# Shaping a minibinder against an EthD domain-containing protein

A tyrosine on one of the target's strands met two binder helices at once, offering them a ring to rest against and a hydrogen bond to the backbone. The target was an EthD domain-containing protein, and the binder was a three-helix minibinder of 67 residues. All structures and binding outcomes here were computed, and none was measured in an experiment.

Target sequence: MLIFAKRRQDLSYDDFVAGYESSHVGLVDALTRSGLHKEMRAYCRNYLRHGHALSAPGRHVDFDLVVEAEFACAEDFALTMRNIAGDDEALDRVNADFDRLLDRSSLRYVVVDERDGGPLAASR

Starting binder sequence: SETELILTLTEMAVELVPIKDEEEQEEKAEEAVKEYLKENGIDVSEEEKEEMKKMNLKIITVLKLLA

Structure prediction before any mutation:
Amino acid sequence: MLIFAKRRQDLSYDDFVAGYESSHVGLVDALTRSGLHKEMRAYCRNYLRHGHALSAPGRHVDFDLVVEAEFACAEDFALTMRNIAGDDEALDRVNADFDRLLDRSSLRYVVVDERDGGPLAASR
Amino acid sequence: SETELILTLTEMAVELVPIKDEEEQEEKAEEAVKEYLKENGIDVSEEEKEEMKKMNLKIITVLKLLA
Repeated sequence: MLIFAKRRQDLSYDDFVAGYESSHVGLVDALTRSGLHKEMRAYCRNYLRHGHALSAPGRHVDFDLVVEAEFACAEDFALTMRNIAGDDEALDRVNADFDRLLDRSSLRYVVVDERDGGPLAASR
Repeated sequence: SETELILTLTEMAVELVPIKDEEEQEEKAEEAVKEYLKENGIDVSEEEKEEMKKMNLKIITVLKLLA
């Protein structure tokens, strides 16, 4: 799954990245160690560099973050959802952490079919 | 199964997360549960509908953690 988000308007890019990596990723890690959150096969944070020369300046991408979150199977995802949804303290921690970092109205979720590699040698 | 129910509620929830107005979000969560039950011919008590709505709203919060 890919998740697209904008940072809160009052955060600089650097403050956002530092806060997300320390606070939000720290919360995911804590909930994983407690067993509520199942281990992910991949958890990648991609912070968008809008000022980079290769970031197409003529077509603005209005996000600051793209997260890749991948579980080993659908059951691990469903257990994570159920376990955290059943824990009021965990829900309160999620809400408190989220409201400091992200613009909620910006969130977009998409399930993707990932392809690694390909016919790299098909013409060779 | 419980896995299937959670996945179904998550499918409803991913479109509701961006809604800032709490009352609107709750109304949409209730509408989504009712529409699912109607389309699938599932007849449950009002208590069960309320429980599904509450779980849908909690899953919205868990989706914020993934973000």

That tyrosine was target Y109. Binder helix 1 ran from target R82 past F77 to Y109, and the following loop lay beside target D103, R104 and S105. Helix 3 rested on a largely nonpolar surface, where the binder's last residues made backbone hydrogen bonds to target Y109, H24 and Y20.

Each variant was made from, and compared with, the best design so far, called the working design. At first this was the starting sequence.

## 1. T61I + L63I

Predicted affinity for T61I + L63I was severely compromised. In helix 3, binder T61 had touched target L91 and V94, while L63 had lain against target Y109 and hydrogen-bonded to it through the backbone. The variant could not be placed reliably on the target, so its contacts offered no explanation. Both edits were dropped.

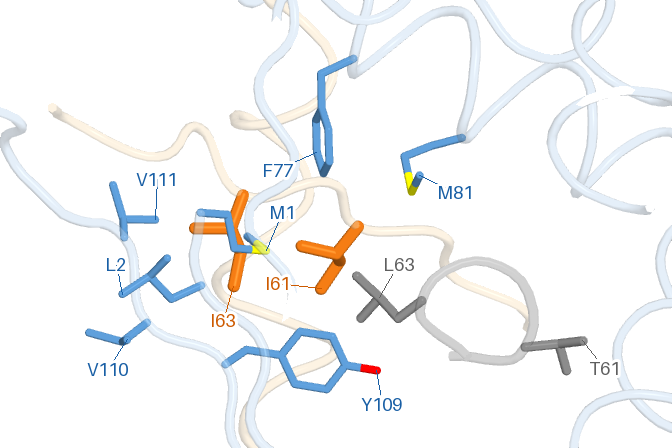
T61I + L63I laid onto the earlier design's pose, with old side chains gray, new ones orange and target residues, including F77, M81 and Y109, blue. Each close-up shows one of several predicted models, with close polar atoms joined by dashes; some don't hold up in repeat predictions, and the text doesn't count them.

## 2. K20E + K64R

Carrying K20E + K64R, the binder was predicted to attach about as firmly as before. Binder position 20 exchanged a salt bridge to target D103 for a like-charge pairing, but gained a hydrogen bond to target S105. Binder R64 preserved the lysine's contacts with target N95 and F98 and now touched the similarly positive R104. Either both edits mattered little or their effects cancelled, and the working design stood.

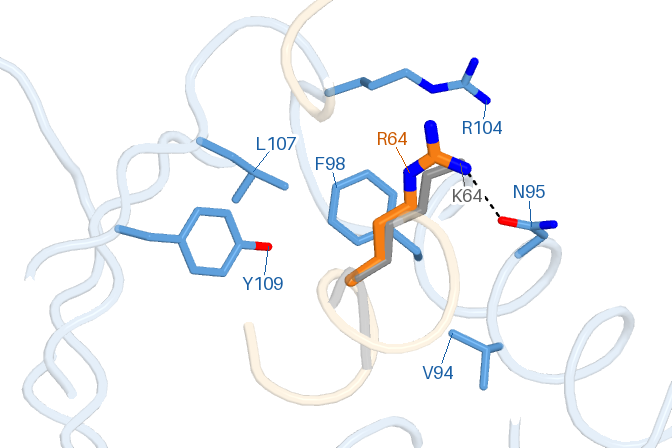
K64R with target N95, F98 and R104.

## 3. V17L + I59F + A67F

V17L + I59F + A67F greatly hurt modelled binding. Each larger side chain found new partners: binder L17 reached target L107, F59 met target M81 and A85, and F67 left target L107 for M1, I3 and Y109. However, the backbone hydrogen bond from binder L63 to target Y109 disappeared. The bulk may have unseated the end of helix 3, though no single edit could be blamed. None was kept.

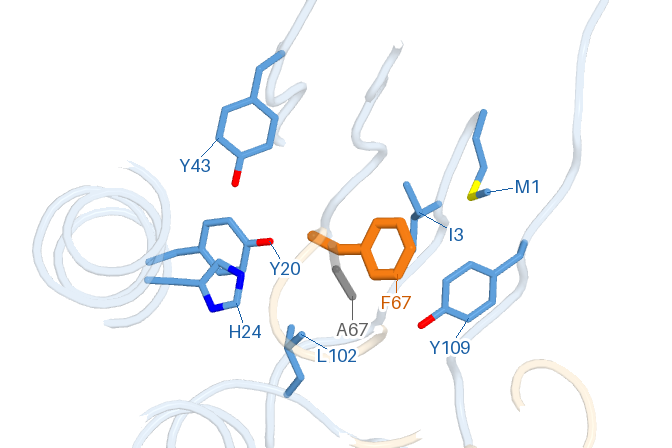
A67F among target M1, I3, Y20 and Y109.

## 4. K58I

After K58I, the binder was expected to bind more loosely. In helix 3, binder K58 had lain against target A85 and L91, whereas isoleucine touched A85 and M81. Farther along, binder V62, L66 and A67 also lost contacts. A long, positive side chain may suit this spot near target D88 better than a short, branched one, although no salt bridge was seen. Lysine stayed.

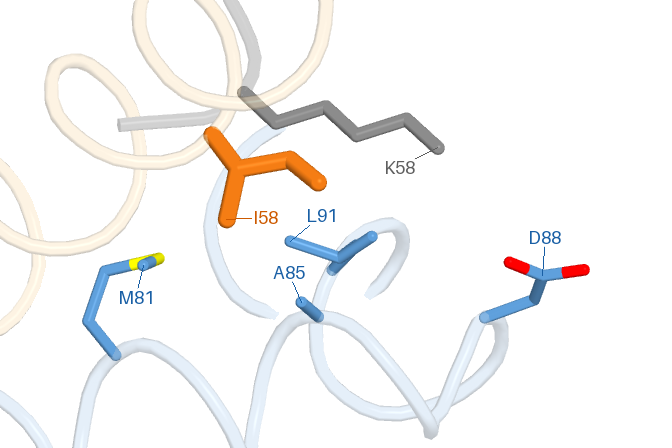
K58I beside target M81, A85, D88 and L91.

## 5. I19L

Computed binding for I19L was essentially unaltered. Binder I19 had only grazed target R104, and with leucine the loop's backbone formed a hydrogen bond to it. Meanwhile, binder K20 lost its salt bridge to target D103. The loop apparently rearranged its polar contacts without net benefit, and the edit was not adopted.

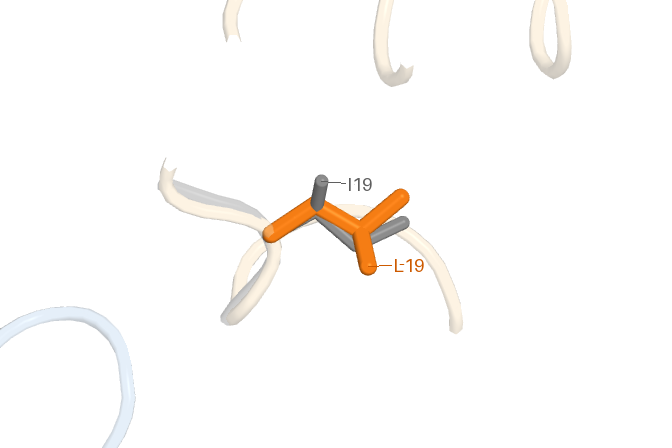
I19L, with no target residue close enough to be drawn.

## 6. K58N + I59V

K58N + I59V was unfavorable for predicted binding. Binder N58 still touched target A85 and L91 and added a hydrogen bond to the A85 backbone, while V59 settled against target M81. As with K58I, binder L66 lost target M81 and binder A67 lost target L107. Replacing the lysine may therefore have disturbed the binder's tip, although I59V could have contributed. The pair was discarded.

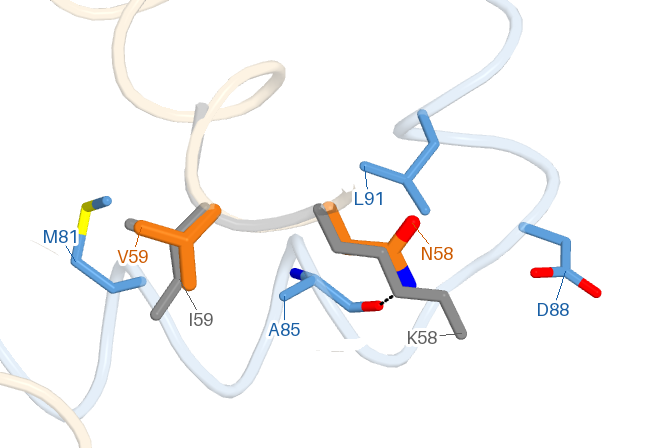
K58N + I59V near target M81, A85, D88 and L91.

## 7. I6M + V14A + L65N

Modelled affinity for I6M + V14A + L65N fell sharply. Binder positions 6 and 14 kept their partners. Binder L65 had nestled among target L27, V28, L31 and V94, but asparagine retained only V94 and the backbone hydrogen bond to target H24. Placing a polar amide in a hydrophobic pocket was the likeliest cost, though that edit was not tested alone. The working design was unchanged.

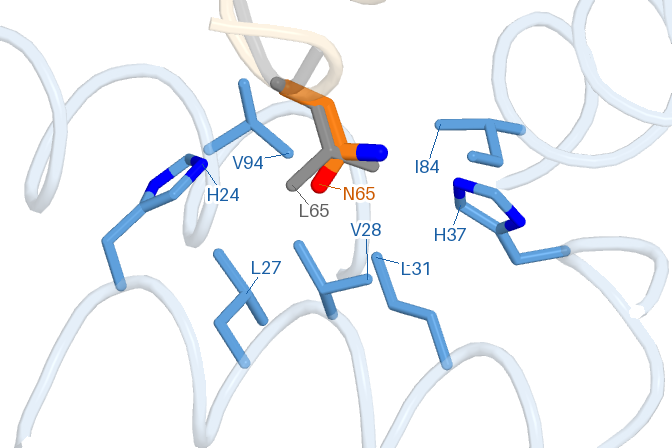
L65N among target H24, L27, V28, L31 and V94.

## 8. T3W + I19D + K58L

With T3W + I19D + K58L, the binder was predicted to attach far less firmly. Binder W3 touched target E75 and A78 just as threonine had, D19 made a backbone hydrogen bond to target R104, and L58 traded target L91 for M81. Despite some new contacts elsewhere, binder L7 lost target F77, and K20 lost target D103 and S105. The result fitted a preference for lysine at 58 without isolating it, and all three edits were dropped.

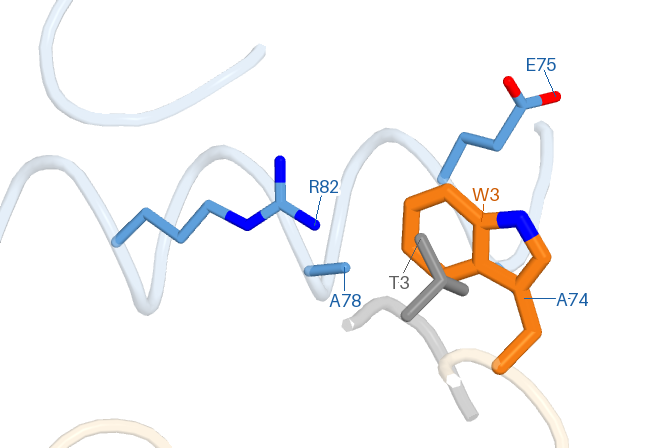
T3W beside target A74, E75, A78 and R82.

## 9. L65I + A67L

In the calculations, L65I + A67L hurt binding severely. Binder I65 kept the leucine's partners and added target H37 and I84. Binder L67 reached target I3, F98 and L102 and gained a backbone hydrogen bond to target Y43. These gains did not explain the loss. Crowding was one possibility, since a side chain can touch more neighbors while fitting them less well. Neither edit was kept.

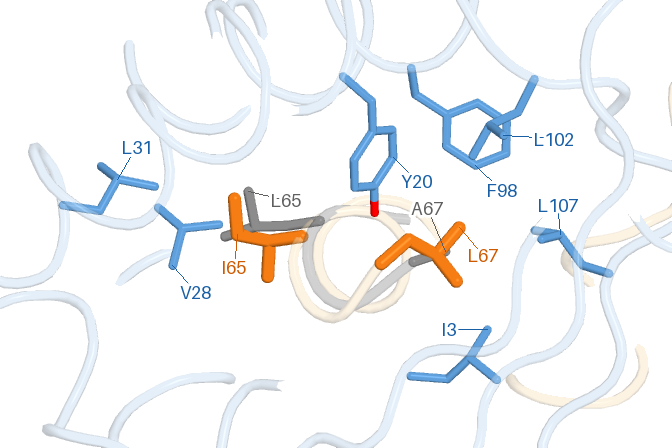
L65I + A67L with target I3, Y20, V28, L31, F98 and L102.

## 10. V17S + E22L

After V17S + E22L, the binder was expected to bind much as before. Binder V17 had rested on target Y109, which the smaller serine only brushed. In helix 2, E22 had lacked a steady partner, and leucine scarcely reached target R104. Several other contacts lapsed, including the salt bridge from binder K20 to target D103, which suggested that it was dispensable. The working design stood.

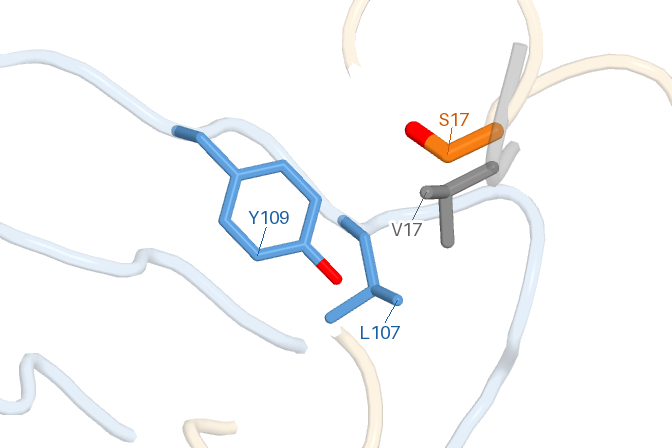
V17S next to target L107 and Y109.

## 11. K20E

Computed binding for K20E alone was tighter. Binder E20 still touched target S105, but a like-charge pairing replaced the salt bridge with target D103, and binder L66 lost target F77. The contacts did not account for the gain, though a negative charge might suit the neighboring target R104. In hindsight, K64R had probably offset this benefit in variant 2. K20E entered the working design.

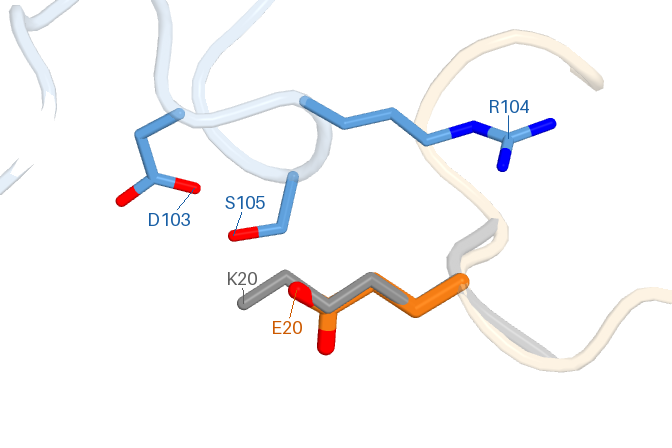
K20E beside target D103, R104 and S105.

## 12. I19Y + E20K + K64A

I19Y + E20K + K64A was predicted to be unfavorable for binding. Binder Y19 found no steady partner, and the restored K20 touched target S105 without regaining its salt bridge. Binder A64 kept target F98 and gained a backbone hydrogen bond to Y109, but lost the hydrogen bond to target N95. Undoing K20E plausibly explained at least part of the decline. The variant was set aside.

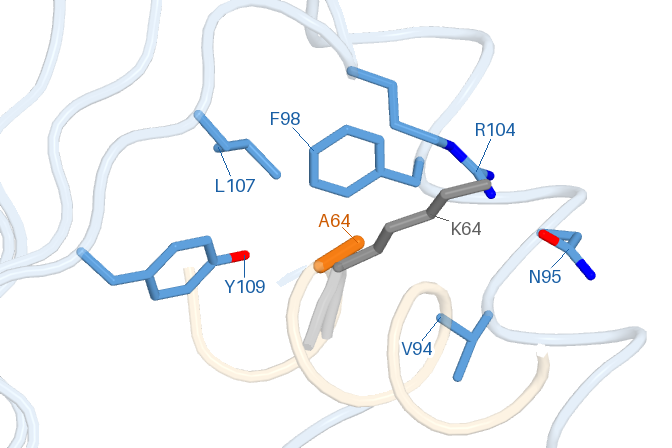
K64A with target N95, F98, R104 and Y109.

## 13. K64N + A67I

Predicted affinity for K64N + A67I was heavily compromised. The shorter binder N64 stayed on target F98 but no longer hydrogen-bonded to N95. Binder I67 added contacts with target I3, Y20, Y43 and L102. Once again a bulky final residue accompanied a large loss, suggesting limited room, although the missing bond at 64 could also have mattered. Both edits were dropped.

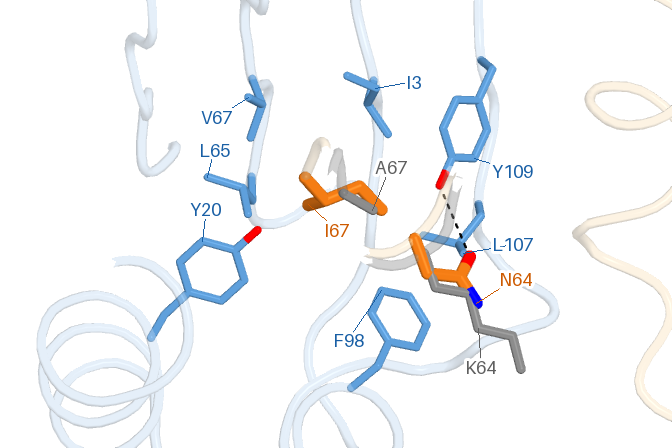
K64N + A67I among target I3, Y20, F98, L107 and Y109.

## 14. E20Y

Carrying E20Y, the binder was expected to attach less firmly. The binder's new tyrosine removed the like-charge pairing with target D103 and made a backbone hydrogen bond to R104, but gave up contact with S105. Glutamate had now outperformed both a positive and a neutral residue, consistent with a preference for negative charge in this loop. E20 stayed.

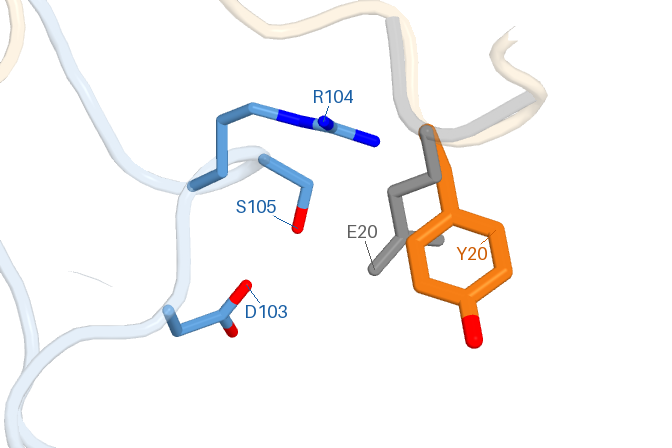
E20Y beside target D103, R104 and S105.

## 15. T10S + P18S + I19T

T10S + P18S + I19T helped modelled binding. Binder S10 still touched target F77, S18 kept target S105 while losing the proline's contact with L107, and T19 grazed target R104 as isoleucine had. Such similar contacts left the gain unexplained. Perhaps a more flexible, polar loop suited this polar edge of the target, but no edit was isolated. All three joined the working design.

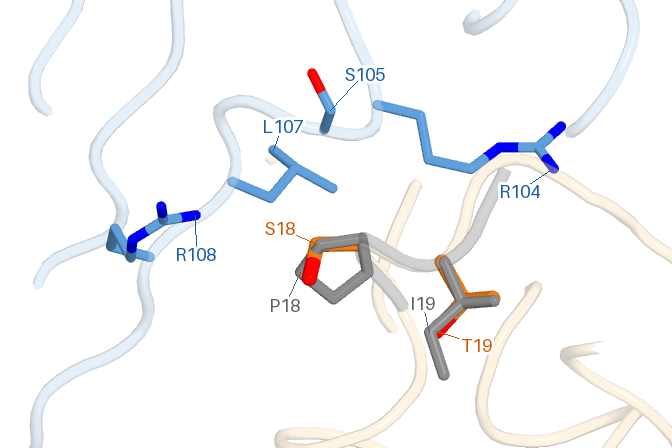
P18S + I19T with target R104, S105, L107 and R108.

## 16. V14I + E22D

After V14I + E22D, the binder was predicted to bind more tightly. Binder I14 lay against target Y109 as valine had, offering the ring a little more nonpolar surface. Binder E22 had only skimmed target R104, whereas the shorter aspartate formed a salt bridge with it. Better placement of the same charge was a plausible cause, although V14I may have shared the credit. Both edits were carried forward.

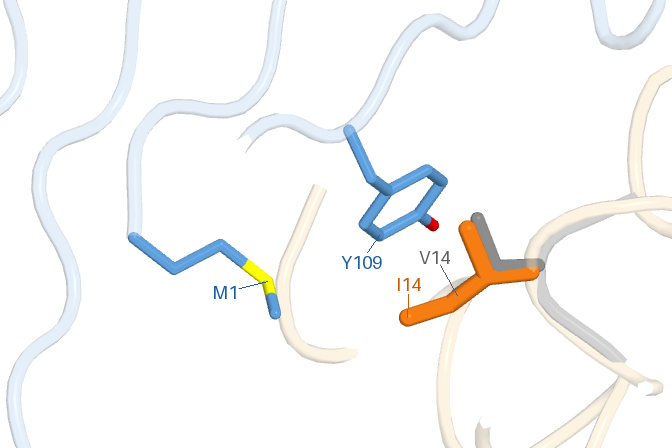
V14I next to target M1 and Y109.

## 17. L37V

Computed binding for L37V was about the same. Binder position 37 lay in helix 2, where neither leucine nor valine made lasting contact with the target. A conservative change away from the interface presumably left the binding surface intact. The working design kept leucine.

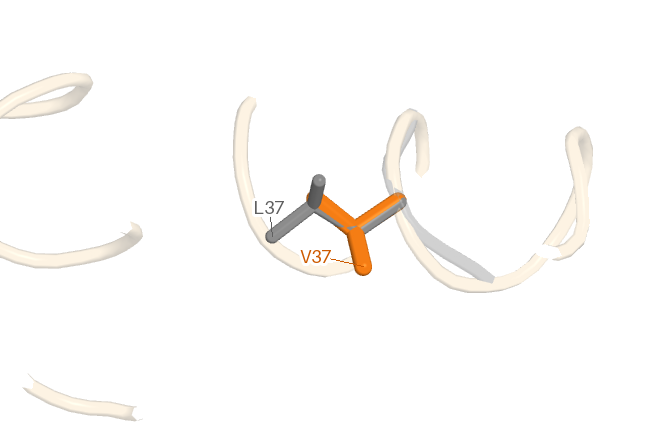
L37V, with no target residue near enough to be shown.

## 18. S18P + T19I + D22E

S18P + T19I + D22E, which restored three starting residues, was unfavorable for predicted binding. Binder position 18 still touched target S105, but position 19 lost the backbone hydrogen bond that T19 had by then formed with target R104. Position 22 lost its salt bridge to the same arginine. Because binder S10, I14 and E20 remained, the comparison supported the value of S18, T19 and D22 as a group. The reversal was discarded.

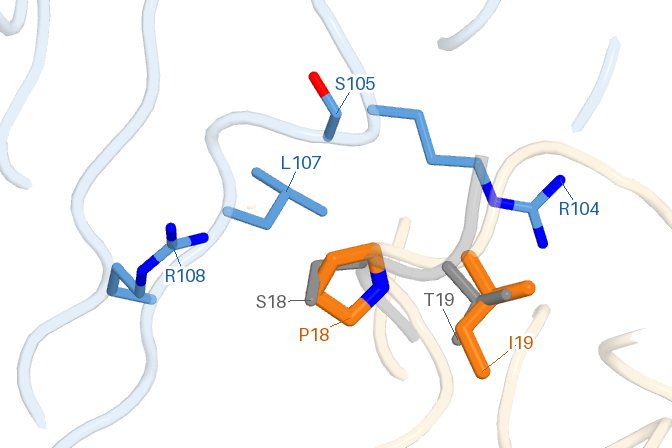
S18P + T19I with target R104, S105, L107 and R108.

## The final design

The best design was variant 16, which differed from the start by T10S + V14I + P18S + I19T + K20E + E22D. Its predicted binding was far better than that of the starting design, and its interface was modelled with confidence.

Final binder sequence: SETELILTLSEMAIELVSTEDDEEQEEKAEEAVKEYLKENGIDVSEEEKEEMKKMNLKIITVLKLLA

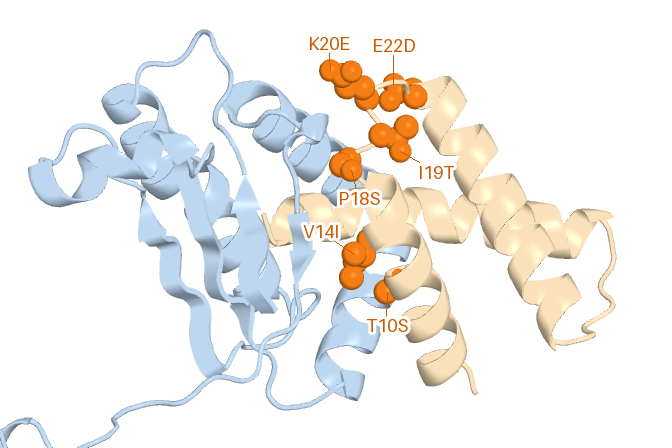
The whole final complex, with the target pale blue, the binder pale orange and the side chains that differ from the start as orange spheres.

## What this target wanted from a binder

The predictions favored a closely fitted, largely nonpolar helix 3. Binder L65 filled the pocket of target L27, V28, L31 and V94, while V62 and L66 covered target M81, T61 met target L91, and L63 lay on target Y109. Lysine fared best at binder positions 58 and 64, and alanine at 67. Along helix 1, nonpolar I6, L7, I14 and V17 spanned the surface from target M81 and F77 to Y109, although a variant with serine at 17 was tolerated.

Near target R104 and S105, the predictions favored small polar residues at binder positions 18 and 19, glutamate at 20 and aspartate at 22. Together, these presented R104 with backbone hydrogen bonds and a salt bridge.

The predictions disfavored replacing binder K58 or placing lysine or tyrosine at 20. Variants with bulk at 67, asparagine or isoleucine at 65, or isoleucines at both 61 and 63 fared especially poorly, though these edits were only seen in combinations. Overall, the models favored preserving the fit of helix 3 and tuning the polar edge over enlarging side chains to gain contacts.